Student: The target is a lysozyme inhibitor LprI N-terminal domain-containing protein from Massilia, possibly just one domain of it: MATAPAPAQSDTLAQIKSLIGKAECSSDSQCQILPIGARPCGGPAGYLAWSTAKTPVSDVQALADRYRGEQQERNTRSGMLSDCRAIAPPAVSCRAGSCQLGDALDAR

The starting binder is a nanobody, numbered sequentially along its chain, as is the target: QVQLQESGGGSVQPGGSLTLSCAASGYTNEFRIDGWFRQAPGKENEGVAAIFRLFDVTTYADSVKGRFTISRDNAKDTVYLRMNSLKPEDTAIYYCASWSSSNSRGNQPEYWGQGTQVTVSS

The predicted pose of the binder on its target:
Amino acid sequence: MATAPAPAQSDTLAQIKSLIGKAECSSDSQCQILPIGARPCGGPAGYLAWSTAKTPVSDVQALADRYRGEQQERNTRSGMLSDCRAIAPPAVSCRAGSCQLGDALDAR
Amino acid sequence: QVQLQESGGGSVQPGGSLTLSCAASGYTNEFRIDGWFRQAPGKENEGVAAIFRLFDVTTYADSVKGRFTISRDNAKDTVYLRMNSLKPEDTAIYYCASWSSSNSRGNQPEYWGQGTQVTVSS
Repeated sequence: MATAPAPAQSDTLAQIKSLIGKAECSSDSQCQILPIGARPCGGPAGYLAWSTAKTPVSDVQALADRYRGEQQERNTRSGMLSDCRAIAPPAVSCRAGSCQLGDALDAR
Repeated sequence: QVQLQESGGGSVQPGGSLTLSCAASGYTNEFRIDGWFRQAPGKENEGVAAIFRLFDVTTYADSVKGRFTISRDNAKDTVYLRMNSLKPEDTAIYYCASWSSSNSRGNQPEYWGQGTQVTVSS
């Protein structure tokens, strides 16, 4: 007899991370950045690295879109206002067989 | 080979509106970021807005947020910048730009358009 509790509020993000897995790659051209979430002021909340060699584009797109919508709705309900700086897209490369985000260009 | 062509620039009074267009051709895949940059006389080039080609995700500079909207028409391979509530400090040459979301160089555009002038003066 199997029962499962309802998914938690952040379940979509966990599904994204599970879908991406280790982001396995053999070259930089297989690595992409994925904008995730939404900030109250607009724009993504952050980025993940993923591999087109192991993960279907349509599956990544669908989950990322769903997660962004969930965070946008949460932000609207909370009425939060914040000072926002644009989050520049990071570099991405294949290192040690996995896609990894590079250093932030504006680390200063 | 990617080619970008801007249009829609011009002169307007403060508080006015303009919509810029960037027609693109030559893309080989959908993993692109498209954006607008501007350069005012005597100032450094600055990013204005960007949109992910594959995702419906946009980013804006703080100075234009709430006034400018970037969008795209996938059927026409065209990116738009709708500029409302224009101010004299928005006067600049506006450039369409594109780069790969898999580019290890980060935010350095690979391709640039020729630029279109926007002038906001009373």

Where does it sit?

Tutor: On a mix of strands, helices and loops. CDR1 and CDR2 cover target residues Gln32 to Pro35, Tyr47, Trp50 and a helix bearing Val57 and Gln61, while CDR3 reaches target Gln32 and the loop around Pro89. Every structure and binding outcome here is computed, not measured.

Student: Round one is Phe55Met + Arg105Glu. Phe55, in CDR2, rests on target Leu34, Pro35, Val60 and Gln61; Arg105, in CDR3, grazes target Ala91.

Tutor: The modelled interface deteriorates sharply, and no reliable pose emerges. Flexible methionine may cover that patch less well than a ring, but the charge reversal could also matter. The starting design remains the current lead.

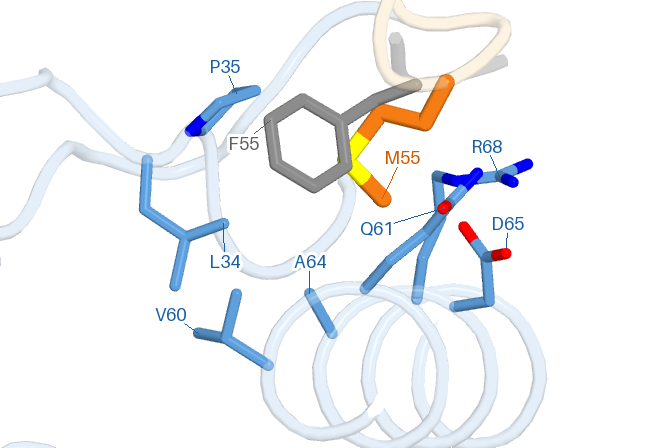
Phe55Met near target Leu34, Pro35, Val60 and Gln61, with the old side chain gray, the new one orange and target residues blue. Throughout, dashed lines are the polar contacts of just the one model drawn; some don't hold up in repeat predictions, and the text doesn't count them.

Student: What about Ala50Ser + Asn103Ser? Ala50, in CDR2, has no stable contact, and Asn103, in CDR3, brushes target Ala91 and Val92.

Tutor: Predicted affinity is higher, making this the current lead. Neither serine adds a contact. Binder Phe55 gains target Ala64 and binder Thr59 loses target Pro44, which hardly explains the gain.

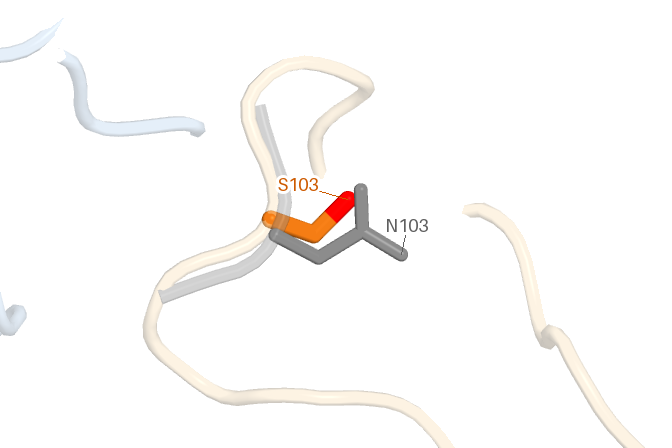
Asn103Ser, with no target residue close enough to draw.

Student: Next is Leu54Tyr + Ser102Asp. Leu54 lies against target Val57, its backbone hydrogen-bonding to target Gln61. Ser102 skims target Cys31, Gln32 and Val92.

Tutor: This is predicted to bind far more weakly, with no convincing pose. Tyrosine may be too bulky against the helix, or aspartate may be unwelcome near target Asp28.

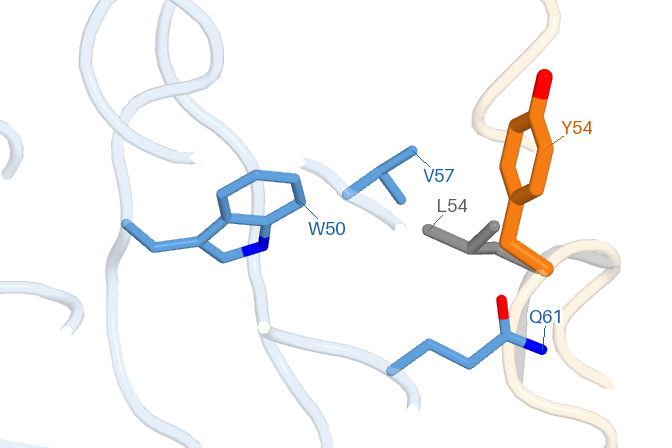
Leu54Tyr beside target Trp50, Val57 and Gln61.

Student: And Asn29Asp + Ser101Gly + Ser104Lys + Glu110Asp? Ser101 hydrogen-bonds to target Gln32 and touches target Ile33. Ser104 grazes target Ala91, Val92, Asp103 and Ala104. The other two have no lasting contacts.

Tutor: The modelled interface improves, and all four join the current lead. Lys104 forms a salt bridge with target Asp28, while Gly101 gives up the hydrogen bond and neither aspartate engages. Elsewhere, binder Asp56 gains a backbone hydrogen bond to target Arg68, and binder Phe52 loses target Pro89. The charge pair is a plausible cause, though not isolated.

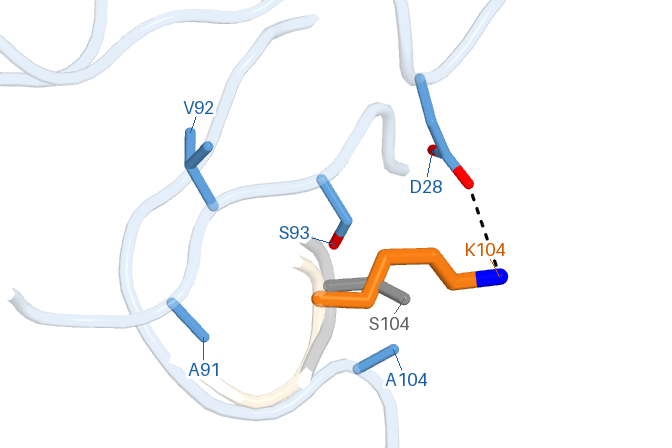
Ser104Lys with target Asp28, Ala91, Val92 and Ser93.

Student: Now Phe31Tyr + Phe52Thr + Thr58Val + Ser102Gly. Phe31, in CDR1, nestles against target Gln32, Trp50, Thr52 and Val57; Phe52 covers target Ile33, Pro35 and Tyr47. Thr58 skims target Gly42 and Gly43, and Ser102 now hydrogen-bonds to target Gln32 and the Cys31 backbone.

Tutor: Predicted affinity is much lower, and the pose becomes uncertain. Losing the ring at 52 and the hydroxyl at 102 could each cost contacts, but the four edits cannot be separated.

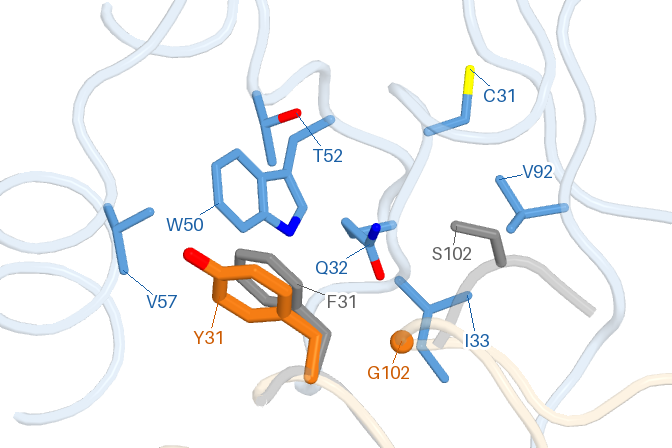
Phe31Tyr + Ser102Gly overlaid on the earlier pose, near target Cys31, Gln32, Trp50 and Val57.

Student: How about Ser50Thr + Gly101Ser? In the current lead, Ser50 touches target Ile87 and hydrogen-bonds to its backbone. Gly101 lightly meets target Cys31, Gln32, Ile33 and Val92.

Tutor: Predicted affinity is essentially unchanged, so the current lead stays. Thr50 keeps the Ile87 contact without the hydrogen bond, and Ser101 only brushes Gln32. Both positions seem to tolerate these small swaps.

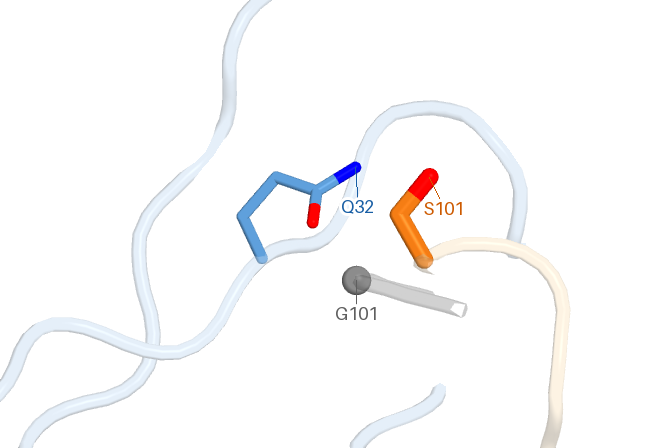
Gly101Ser beside target Gln32.

Student: Then Phe31Ser + Trp99Val. Phe31 has the same partners as before, and Trp99, in CDR3, lies across target Ile87, Ala88 and Pro89.

Tutor: The modelled interface deteriorates greatly. Ser31 retains only target Gln32, and Val99 loses steady contact altogether. A new backbone hydrogen bond from binder Gly101 to target Ile33 does not compensate. Small side chains probably cannot bury the surfaces those rings covered.

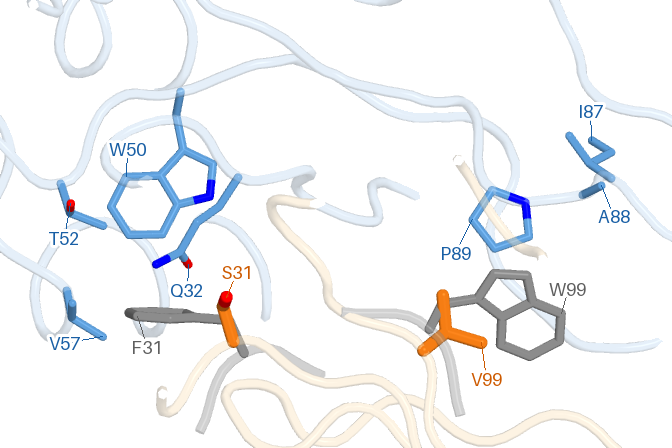
Phe31Ser + Trp99Val with target Gln32, Trp50, Ile87 and Pro89.

Student: What happens with Ser102Arg + Gly106Glu? Ser102 has its hydrogen bonds to target Cys31 and Gln32, and Gly106 grazes target Pro89 to Ala91.

Tutor: It is predicted to bind more weakly. Arg102 trades those bonds for contact with target Ser29. Glu106 meets target Ala91 and Asp103, hydrogen-bonding to the latter's backbone. The lost serine bonds, or two acids brought together, may outweigh the additions.

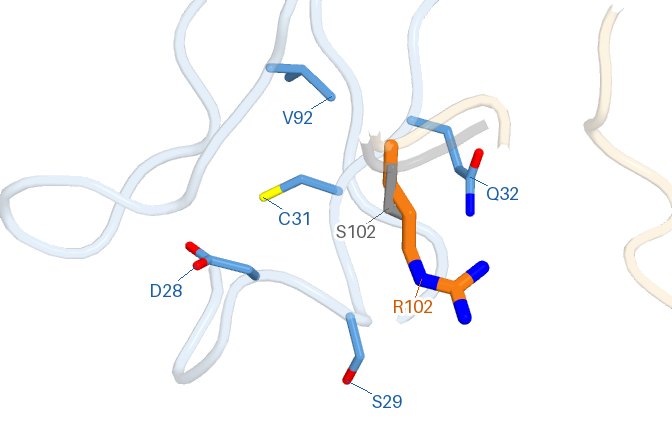
Ser102Arg near target Ser29, Cys31 and Gln32.

Student: Consider Phe31Leu + Phe52Leu, replacing the rings against target Trp50 and Tyr47, respectively.

Tutor: Predicted affinity is far lower, with no dependable pose. Leucine is still hydrophobic, so at least one position seems to need phenylalanine's size or flat shape as well.

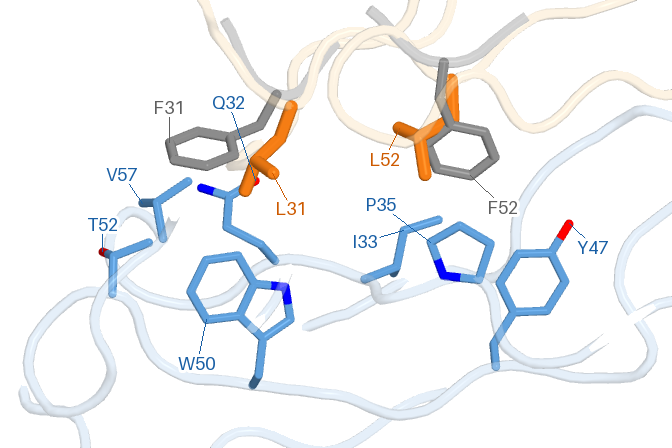
Phe31Leu + Phe52Leu overlaid on the earlier pose, with target Ile33, Pro35, Tyr47 and Trp50.

Student: And Phe31Pro + Ser102Gln? Both original residues contact target Gln32, and Phe31 also reaches target Trp50.

Tutor: The modelled interface deteriorates severely, leaving the placement unresolved. Proline removes the aromatic ring and may distort CDR1, while glutamine may be too long to make serine's bonds.

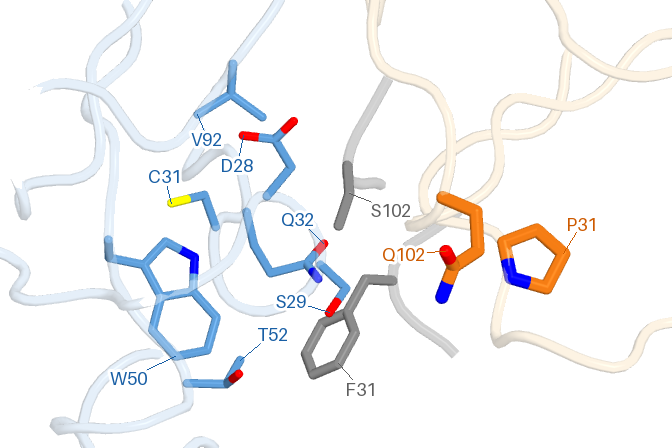
Phe31Pro + Ser102Gln overlaid on the earlier pose, near target Cys31, Gln32 and Trp50.

Student: Next comes Phe31Tyr + Phe52Arg + Thr58Ile + Gly101Leu. The phenylalanines sit by target Trp50 and Tyr47, Thr58 skims target Gly42 and Gly43, and Gly101 brushes the strand around target Gln32.

Tutor: Much weaker binding is predicted, without a trustworthy pose. Arginine would put a charge on a largely nonpolar patch, and leucine may crowd the strand. Tyr31 again comes with a change at 52, so its own effect is unknown.

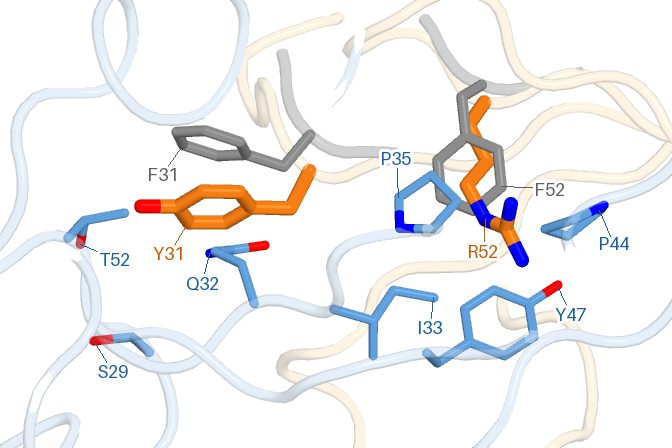
Phe31Tyr + Phe52Arg overlaid on the earlier pose, with target Gln32, Ile33, Pro35 and Tyr47.

Student: What of Phe31Val + Phe52Ile + Gly101Leu + Arg105Lys? The first three have the contacts just described, and Arg105 grazes target Ala91.

Tutor: Predicted affinity is again far lower, and no pose is secure. The lysine preserves the charge, so the lost rings or the bulk at 101 are likelier causes.

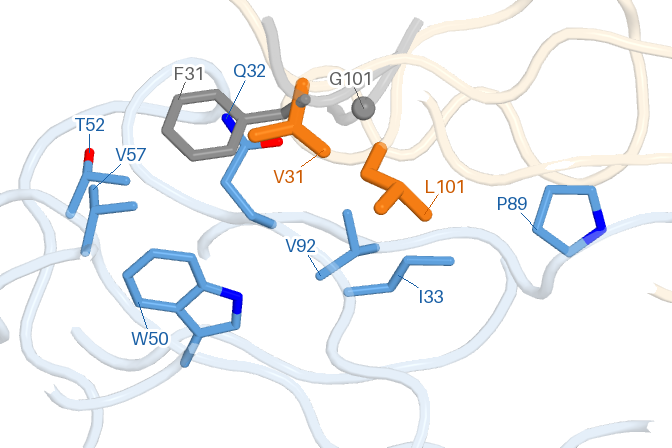
Phe31Val + Gly101Leu overlaid on the earlier pose, near target Gln32, Ile33, Trp50 and Val92.

Student: Now Ser100Arg + Asn107Gly, both in CDR3. Ser100 has no stable partner, and Asn107 leans on target Ala88.

Tutor: This is predicted to bind more tightly and becomes the current lead. Gly107 makes a backbone-to-backbone hydrogen bond with target Pro89, while Arg100 finds no partner. Glycine may let the loop settle closer, though arginine could contribute indirectly.

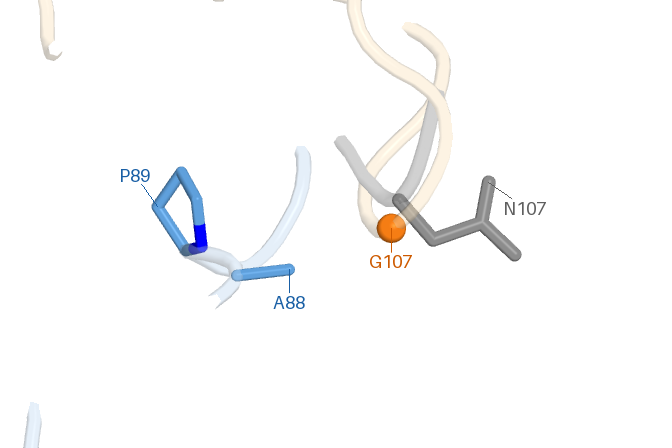
Asn107Gly beside target Ala88 and Pro89.

Student: And Gly101Ser + Lys104Ser? Gly101 brushes the target's Gln32 strand, and Lys104 pairs with target Asp28.

Tutor: The modelled interface deteriorates. Ser101 hydrogen-bonds to Gln32, but Ser104 merely grazes target Ala91 and Val92, and binder Phe37, Ser50 and Thr59 lose their packing against target Ile87. Since Gly101Ser was tolerated alongside Ser50Thr, the missing salt bridge is the likelier cause.

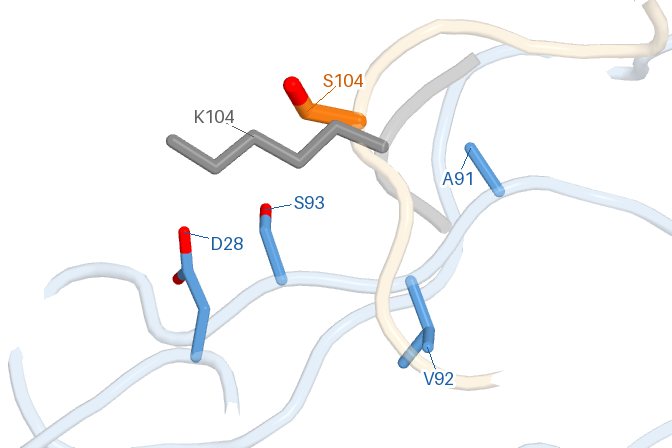
Lys104Ser with target Asp28, Ala91, Val92 and Ser93.

Student: How does Asp56Gly + Gln108Thr fare? Neither residue steadily contacts the target in the current lead.

Tutor: Predicted affinity is higher, and both edits carry forward. The replacements make no steady contacts either, though binder Lys104 now also touches target Ser93. Altered loop shape is possible, but the contacts do not settle it.

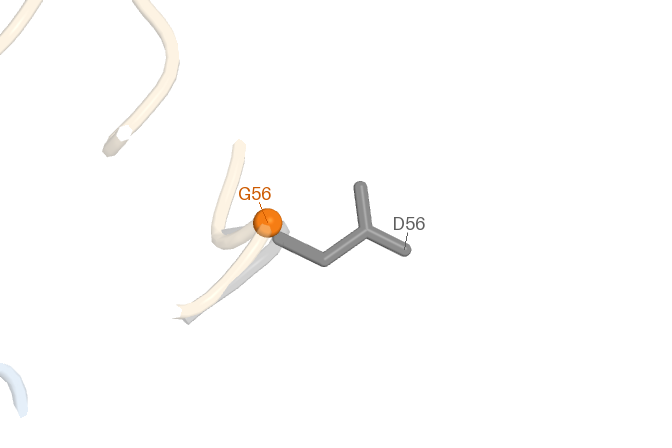
Asp56Gly, with no target residue near enough to show.

Student: Then Ser102Asn + Ser103Leu. Ser102 now only skims target Asp28, Ser29, Cys31, Gln32 and Val92, while Ser103 shares a backbone hydrogen bond with target Val92.

Tutor: Weaker binding is predicted. Asn102 gains a backbone hydrogen bond to Gln32, and Leu103 keeps the Val92 bond while adding target Ile33, Pro89 and Pro90. Yet binder Phe37 and Ser50 let go of target Ile87. The extra bulk may shift the nanobody, gaining contacts locally at a cost elsewhere.

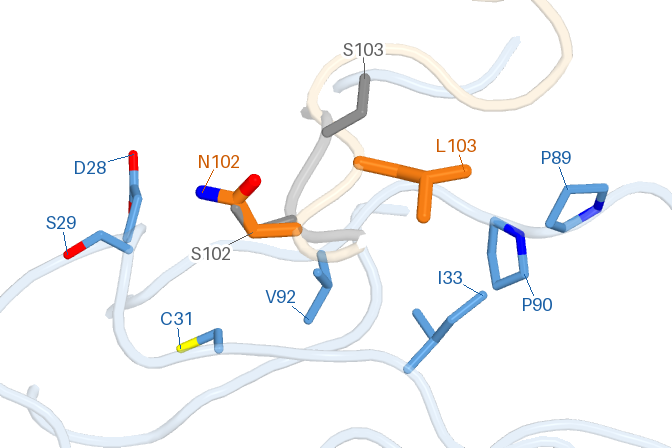
Ser102Asn + Ser103Leu with target Cys31, Ile33, Pro89 and Val92.

Student: What about Phe31Leu + Leu54Tyr + Val57Ile + Ser102Ala? Phe31 sits against target Trp50, Leu54 against target Val57 and Gln61, and binder Val57 against target Pro35, Pro44 and Arg68. Ser102 skims target Gln32 and its neighbors.

Tutor: The modelled interface deteriorates markedly, with no credible pose. Leu31 and Tyr54 each appeared in earlier variants that lost their pose, so they are suspects, but neither is tested alone.

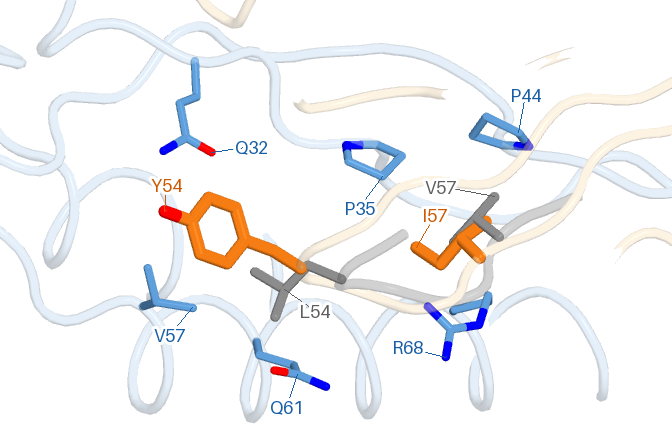
Leu54Tyr + Val57Ile with target Pro35, Pro44, Val57, Gln61 and Arg68.

Student: Which design is best overall?

Tutor: The current lead, reached with Asp56Gly + Gln108Thr. It also carries Asn29Asp + Ala50Ser + Ser100Arg + Ser101Gly + Asn103Ser + Ser104Lys + Asn107Gly + Glu110Asp, and is predicted to bind far more tightly than the start, in a confidently modelled pose: QVQLQESGGGSVQPGGSLTLSCAASGYTDEFRIDGWFRQAPGKENEGVASIFRLFGVTTYADSVKGRFTISRDNAKDTVYLRMNSLKPEDTAIYYCASWRGSSKRGGTPDYWGQGTQVTVSS

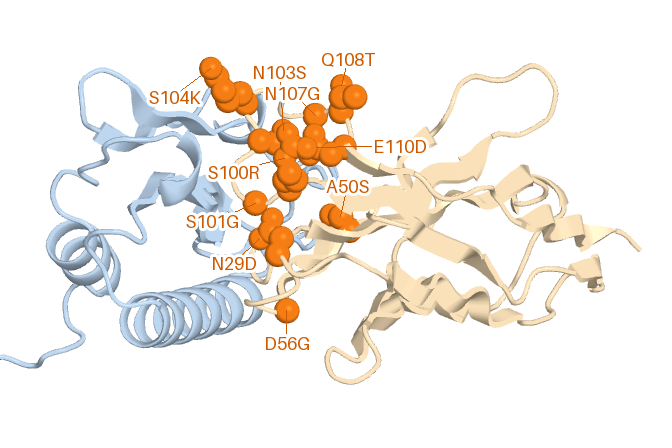
The final complex, with the target pale blue, the binder pale orange and changed side chains as orange spheres.

Student: So what does this target want from a binder?

Tutor: The predictions favor a hydrophobic core of contacts: binder Phe31 against target Trp50, Phe52 against Ile33, Pro35 and Tyr47, Phe55 against Leu34 and Pro35, and Trp99 across Ile87 to Pro89. Binder Leu54 suits the target helix, and binder Phe37, Ser50 and Thr59 hold target Ile87.

In CDR3, they favor small residues at 101 to 103, glycine at 107, and a lysine at 104 facing target Asp28. This arrangement accompanies backbone hydrogen bonds to target Val92 and Pro89.

They disfavor replacing the aromatic rings with smaller or charged side chains, tyrosine at 54, departures from serine at 102, and bulk at 101 or 103. Since every round combines edits, these preferences for individual positions remain inferences.